# Interface changes in a nanobody designed against p47

The nanobody covers a surface of NSFL1 cofactor p47 made up of helical segments, a short stretch of strand and the neighbouring loops, where acidic side chains lie among hydrophobic ones. All structures and binding outcomes described here are computed, and none has been measured.

Target sequence: MCSILFSTAPQVLNTSSPAQQAENEAKASSSILINEAEPTTNIQIRLADGGRLVQKFNHSHRISDIRLFIVDARPAMAATSFVLMTTFPNKELADENQTLKEANLLNAVIVQRLT

Starting nanobody: EVQLVESGGGLVQPGGSLRLSCAASGRTDSLGVMAWFRQAPGQEREFVAGIYSHNGRTLYADSVRGRFTNSRDNSKNTLYLQMNSLRAEDTAVYYCAAAEPGRSFRGFVPSSFKYWGQGTLVTVSS

Backbone model:
Amino acid sequence: MCSILFSTAPQVLNTSSPAQQAENEAKASSSILINEAEPTTNIQIRLADGGRLVQKFNHSHRISDIRLFIVDARPAMAATSFVLMTTFPNKELADENQTLKEANLLNAVIVQRLT
Amino acid sequence: EVQLVESGGGLVQPGGSLRLSCAASGRTDSLGVMAWFRQAPGQEREFVAGIYSHNGRTLYADSVRGRFTNSRDNSKNTLYLQMNSLRAEDTAVYYCAAAEPGRSFRGFVPSSFKYWGQGTLVTVSS
Repeated sequence: MCSILFSTAPQVLNTSSPAQQAENEAKASSSILINEAEPTTNIQIRLADGGRLVQKFNHSHRISDIRLFIVDARPAMAATSFVLMTTFPNKELADENQTLKEANLLNAVIVQRLT
Repeated sequence: EVQLVESGGGLVQPGGSLRLSCAASGRTDSLGVMAWFRQAPGQEREFVAGIYSHNGRTLYADSVRGRFTNSRDNSKNTLYLQMNSLRAEDTAVYYCAAAEPGRSFRGFVPSSFKYWGQGTLVTVSS
């Protein structure tokens, strides 16, 4: 059975095949080093291309680690300008050196916005 | 104030190797993101390689992945770019850059970086 995936999102920045995208997402997940002896949290990430990923982090991981995860999952984003946002309220996460706990992002939804 | 000084550029034949250095001085204790960019004549500066200090993770432009290795010696505040299997299209002025602490980082684009070195020329020619 061959299904043609029809994307309704007009995302020009995701040129990878579905197989390559799945491989990139697996590499991104494996690149996050989790210390299971320390507190963990799950973060939902809403990508600019319409993708949604859920990834485990330690509370002590930083917002910049979320950016790294996005770029590993979508390599074209390395040299693309974007910010990370919260929802309710909509707020730019400007200081990416903060830990997830310091930024009050435990179990948060974070949105990638192209700029 | 931060100063960045590149060195190690030169003339090399295709297939050869060079190692660039970027010595950082001044208030370097909070530099969290550093990168190499390059600019060929008539072209805009393009991203080559980046590094995050807190975890040592590196990123590369597709055009150099597998040939270039970015690394940092924290004891010397020095960023290195090992360039192997050089090609004519790698000819450019190579710049070291660092992001200002506490400012929004929007990705490895020139506008994310406040501090820049003067550049070091790499020429790949037979």

Residues are numbered sequentially along each chain, not by an antibody scheme. At the start, the binder's CDR2 lies against target residues from Arg62 to Asp72, its CDR3 reaches target Arg67, Ala78, Phe82, Val83 and Glu92, and its framework Phe47 rests on target Ala79. Every change is made in the binder, on the best design so far, called the template.

1. Gly32 to Phe in CDR1 and Pro101 to Glu in CDR3 replace two residues with no stable target contact. The variant ranks better than the starting design and becomes the template. Phe32 lies against target Ser64, Glu96 and Asn97, Glu101 hydrogen-bonds to Asn97, and the CDR3 backbone gains bonds to target Ala94 and Asp95 while losing one to Ala78. The wider footprint probably helps, though neither change can be credited alone.

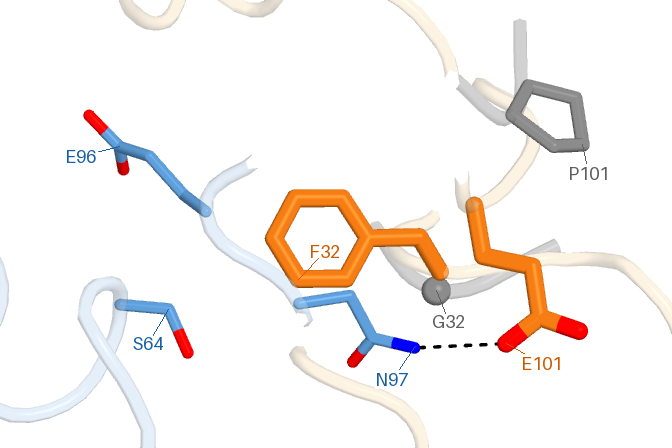
Gly32 to Phe and Pro101 to Glu, with old side chains in gray, new ones in orange, and target Ser64, Glu96 and Asn97 in blue. These views use one predicted model apiece and draw its polar contacts as dashes; a bond that most other predictions lack is treated as absent in the text.

2. In CDR3, Gly102 to Arg is paired with Arg103 to Lys. The glycine backbone hydrogen-bonds to target Asp95, while Arg103 only grazes Ala94 and Asp95. This pair is expected to reduce affinity and is dropped. Arg102 keeps the backbone bond and leans on Asp95, and Lys103 remains peripheral, so the contacts do not explain the decline.

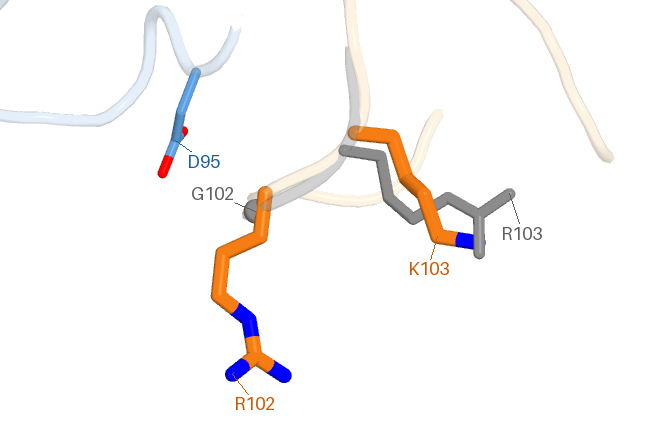
Gly102 to Arg and Arg103 to Lys beside target Asp95.

3. CDR2 receives Tyr52 to Met, Asn55 to Pro and Arg57 to Tyr. Tyr52 rests on target Ser64 and Leu68, Asn55 hydrogen-bonds to Asp65, and Arg57 touches Leu68 and forms a salt bridge with Asp72. By the model, the variant is far less likely to bind, and the template stands. All three new residues touch Leu68, but binder positions 54 and 55 both lose their bonds to Asp65, and the salt bridge becomes a hydrogen bond. Poorer pairing with these two carboxylates is a plausible cause.

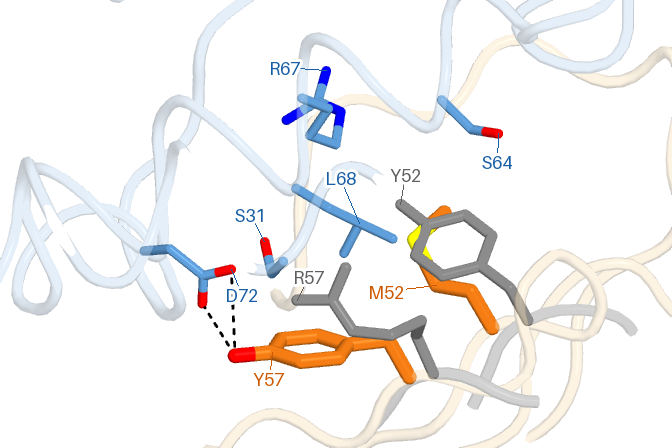
Tyr52 to Met and Arg57 to Tyr, with target Ser64, Leu68 and Asp72.

4. Phe105 to Ile and Arg106 to His alter CDR3. Phe105 lies on target Arg67 and shares a backbone bond with Ala94; Arg106 bonds to the backbone of target Phe82, touches Val83 and forms a salt bridge with Glu92. The result is inferior by the score and is not kept. Ile105 holds Arg67 only through a backbone bond, while His106 retains the strand contacts, adds a backbone bond to Ser81 and meets Glu92 with a hydrogen bond. Losing the aromatic packing, the charge pair or both may be responsible.

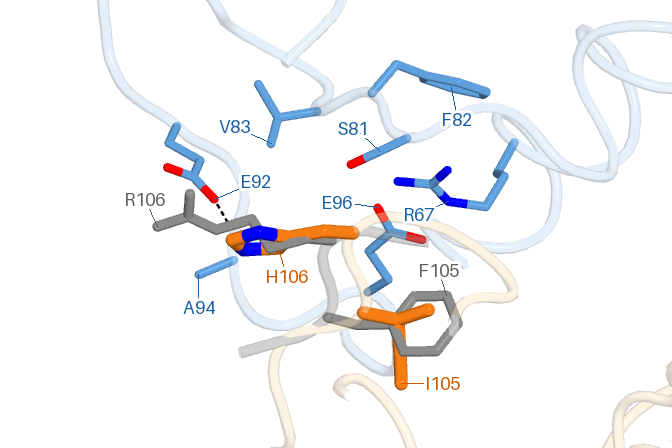
Phe105 to Ile and Arg106 to His near target Arg67, Phe82, Val83 and Glu92.

5. Glu101 to Gln and Gly102 to Ser affect CDR3 residues that hydrogen-bond to target Asn97 and Asp95, respectively. The changes are predicted to diminish binding and are discarded. Ser102 bonds to Asp95 and the backbone of target Glu96 and Asn97, but Gln101 has no lasting contact, and the binder loses a backbone bond to Ala94 and packing on Ser81. The serine's new bonds apparently fail to offset these losses.

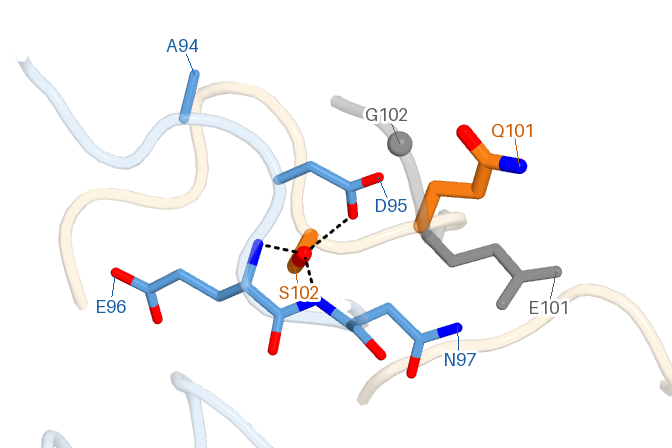
Glu101 to Gln and Gly102 to Ser by target Ala94 to Asn97, with the old binder laid onto the new pose.

6. Tyr52 to Arg in CDR2 comes with Val109 to Asp in CDR3. The tyrosine sits against target Ser64 and Leu68, and the valine against Ser81. This variant ranks far worse, leaving the template in place. It cannot be placed reliably on the target, so its contacts are unknown. Putting charges at two packing positions may carry a heavy desolvation cost.

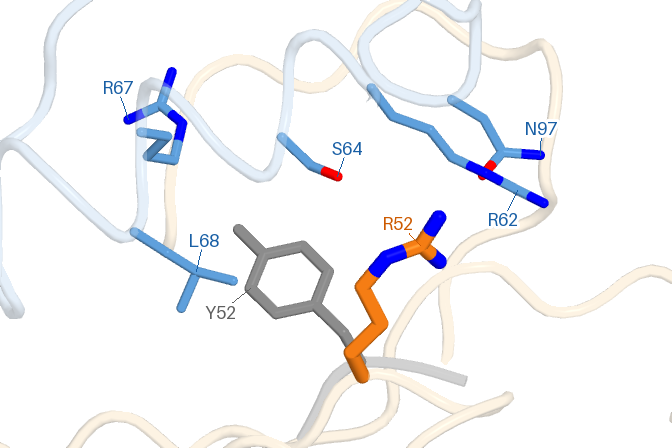
Tyr52 to Arg near target Ser64, Arg67 and Leu68, with the variant laid onto the template's pose.

7. Ser104 to Arg and Gly107 to Ala enlarge two CDR3 residues. The serine brushes target Glu92 and Ala94, and the glycine brushes Arg67 and Phe82. The model finds the variant less likely to bind, and it is set aside. Arg104 makes a backbone bond with Ala94, and Ala107 meets target Ala79 and Ser81, which lose their contacts with binder Phe47 and Val109. Binder Gly102 also releases Asp95. Despite some gains elsewhere, the added bulk may unsettle the loop's fit.

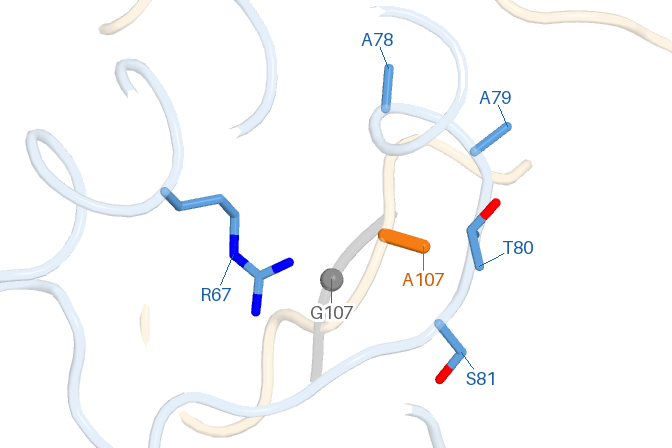
Gly107 to Ala among target Arg67 and Ala78 to Ser81.

8. Tyr52 to Asp replaces the CDR2 ring on target Ser64 and Leu68, and Arg106 to Lys replaces the CDR3 partner of target Phe82, Val83 and Glu92. Together they are expected to reduce affinity sharply, and neither is retained. No dependable binding pose emerges. Aspartate seems ill suited to a leucine flanked by acidic residues, although the lysine may also contribute.

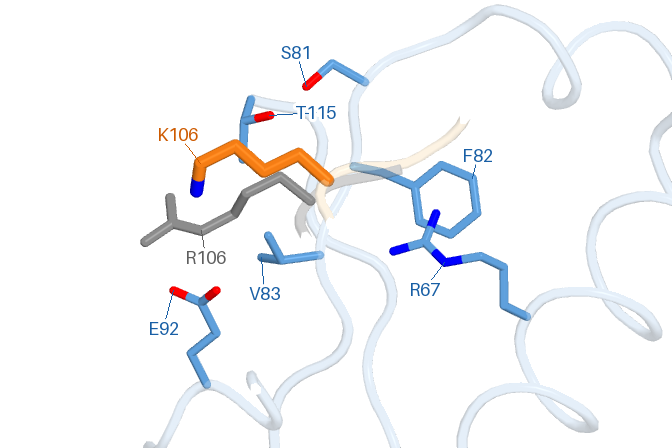
Arg106 to Lys, with target Phe82, Val83 and Glu92.

9. Tyr52 to Leu and Phe105 to Met exchange aromatic side chains for nonaromatic, hydrophobic ones. Tyr52 covers target Ser64 and Leu68, while Phe105 engages Arg67 and the Ala94 backbone. By the score this variant is far inferior, so the template is unchanged. Leu52 keeps both of the tyrosine's partners, but Met105 only skims Arg67, Ala94 and Glu96. Hydrophobicity alone appears insufficient at one or both sites; a flat ring may suit the target arginine better.

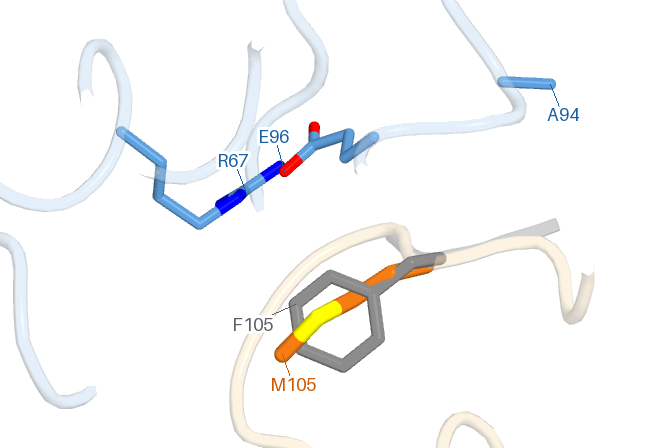
Phe105 to Met beside target Arg67, Ala94 and Glu96.

10. Tyr52 to Phe removes the hydroxyl from the ring on target Ser64 and Leu68, and Arg103 to Pro replaces a CDR3 residue in faint contact with Ala94 and Asp95. The pair ranks worse and is not carried forward. Phe52 keeps the same partners, but binder Gly102 and Phe105 lose their backbone bonds to Asp95 and Ala94. Proline may distort the loop, though a role for the hydroxyl cannot be excluded.

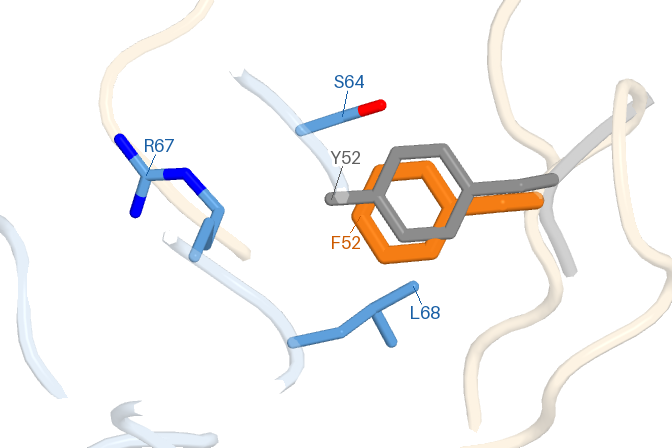
Tyr52 to Phe, with target Ser64, Arg67 and Leu68.

11. Glu101 to Pro restores the starting residue at a position hydrogen-bonded to target Asn97, and Ser104 to Arg lengthens a side chain that hardly reaches Glu92 and Ala94. These CDR3 changes are predicted to boost binding, and both enter the template. Pro101 still touches Asn97. Arg104 lies along Glu92 and Ala94 and takes over the Glu92 salt bridge from binder Arg106, while binder Phe105 gains contact with Glu96. This closer fit may explain the gain, and it casts suspicion on Ala107 in variant 7.

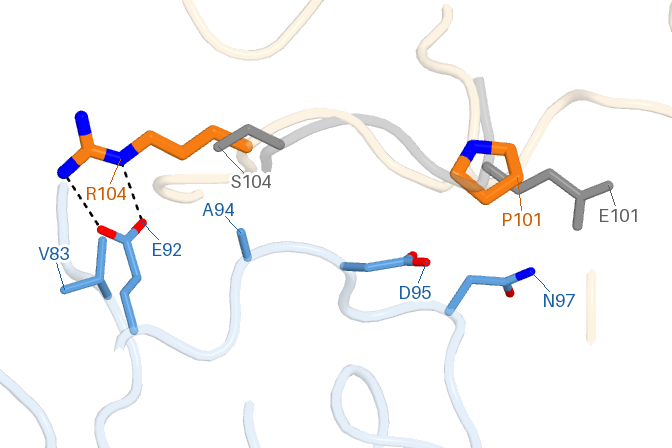
Glu101 to Pro and Ser104 to Arg near target Glu92, Ala94 and Asn97.

12. Phe32 to Arg in CDR1 joins His54 to Arg and Arg57 to Glu in CDR2. Phe32 contacts target Ser64, Glu96 and Asn97; His54 touches Arg62 and bonds to Asp65; Arg57 lies on Leu68 and pairs with Asp72. Binding is much less likely by the model, and all three are dropped. The pose is too uncertain to assign contacts. Repulsion is a reasonable guess, since Glu57 would face target Asp72 and Arg54 would approach target Arg62.

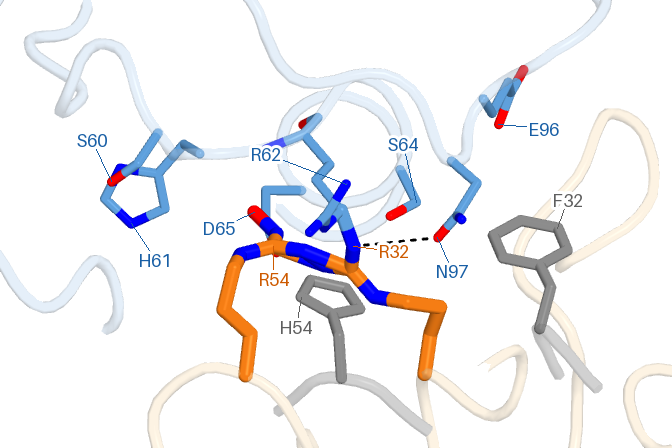
Phe32 to Arg and His54 to Arg, with target Arg62, Ser64, Asp65, Glu96 and Asn97.

13. Asp29 to Ser, His54 to Tyr and Pro101 to Glu place one change in each CDR. Asp29 has no persistent contact, His54 meets target Arg62 and Asp65, and Pro101 rests on Asn97. Superior by the score, this variant becomes the template. Tyr54 fits against Arg62, Ser64 and Asp65, hydrogen-bonding to Ser64 and to both the side chain and backbone of Asp65. Glu101 regains its bond to Asn97, and Ser29 stays off the interface. The added hydrogen bonds probably help, but no change is isolated.

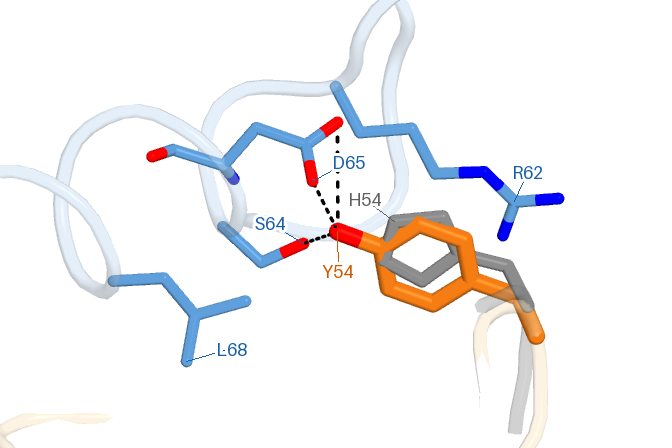
His54 to Tyr among target Arg62, Ser64, Asp65 and Leu68.

14. CDR2 takes Tyr52 to Arg and Tyr54 to Phe. The first tyrosine lies on target Ser64 and Leu68; the second touches Arg62 and bonds to Ser64 and Asp65. The changes are predicted to diminish binding greatly, and the template keeps both tyrosines. Arg52 bonds to Ser64 but leaves Leu68, and Phe54 retains only Arg62. The loss likely reflects an uncovered leucine, the missing hydroxyl at position 54, or both.

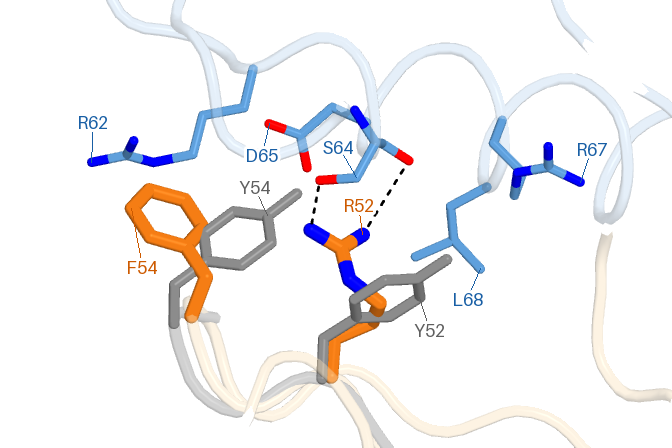
Tyr52 to Arg and Tyr54 to Phe beside target Arg62, Ser64, Asp65 and Leu68.

15. Phe105 to Tyr and Gly107 to Ala add a hydroxyl and a methyl group to CDR3. Phe105 contacts target Arg67 and Glu96, and Gly107 lightly touches Arg67, Thr80 and Phe82. The variant ranks much worse and is discarded. Tyr105 keeps Glu96 and gains a backbone bond to Ala94 but loses Arg67, while Ala107 presses on target Ser81. The loop also gives up bonds to target Asp95 and Asn97. As in variant 7, alanine may displace the loop, though the tyrosine could share responsibility.

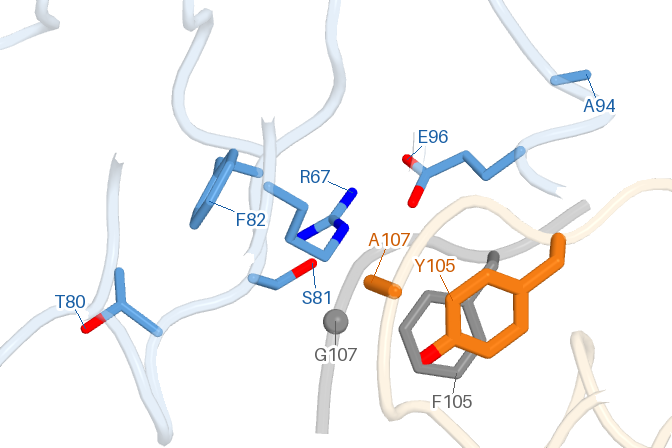
Phe105 to Tyr and Gly107 to Ala, with target Arg67, Ser81, Ala94 and Glu96.

16. Asn55 to Leu and Arg57 to Tyr replace CDR2 residues that provide a hydrogen bond to target Asp65, packing on Leu68 and a salt bridge with Asp72. A large reduction in affinity is expected, so the template stays. The prediction yields no trustworthy pose. As with variant 3, removing polar partners of the two aspartates is a plausible explanation.

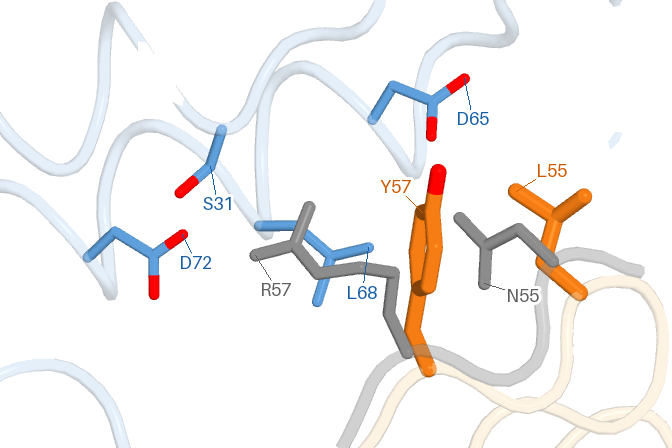
Asn55 to Leu and Arg57 to Tyr near target Asp65, Leu68 and Asp72.

The best design overall is variant 13, which ranks far better than the start and has a confidently predicted interface. It carries Asp29 to Ser, Gly32 to Phe, His54 to Tyr, Pro101 to Glu and Ser104 to Arg.

Final sequence: EVQLVESGGGLVQPGGSLRLSCAASGRTSSLFVMAWFRQAPGQEREFVAGIYSYNGRTLYADSVRGRFTNSRDNSKNTLYLQMNSLRAEDTAVYYCAAAEEGRRFRGFVPSSFKYWGQGTLVTVSS

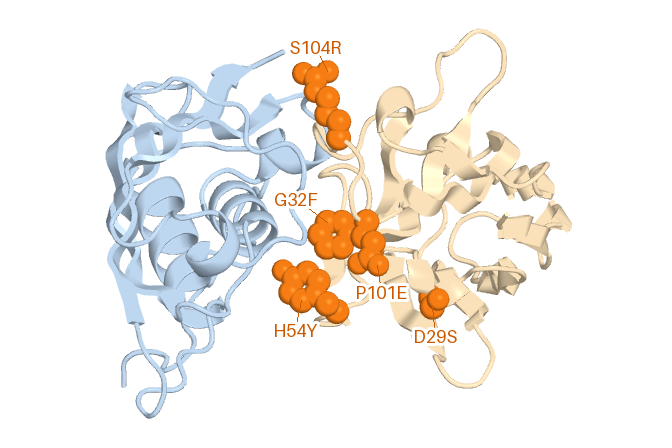
The final complex, with the target in pale blue, the binder in pale orange and side chains that differ from the start as orange spheres.

Because every variant combines changes, the preferences at single positions are inferences. Along the target helix, the predictions favor a binder with Tyr52 and Leu59 covering Leu68, Tyr54 and Asn55 hydrogen-bonding to Asp65, and a positive Arg57 opposite Asp72. An aromatic residue at binder position 32 links target Ser64 to the loop bearing Glu96 and Asn97. In CDR3, they favor Arg104 against target Glu92, a phenyl ring at 105 on target Arg67, and Arg106 with its backbone paired to target Phe82. Binder position 101 is more tolerant, since both glutamate and proline appear in improved variants.

The predictions disfavor combinations that replace binder Tyr52, particularly with a charged residue, or that strip the target's Asp65 and Asp72 of their polar partners. They also disfavor those that add side chains at binder Gly102 or Gly107, or proline at 103, where CDR3 appears to depend on keeping its backbone close to the target.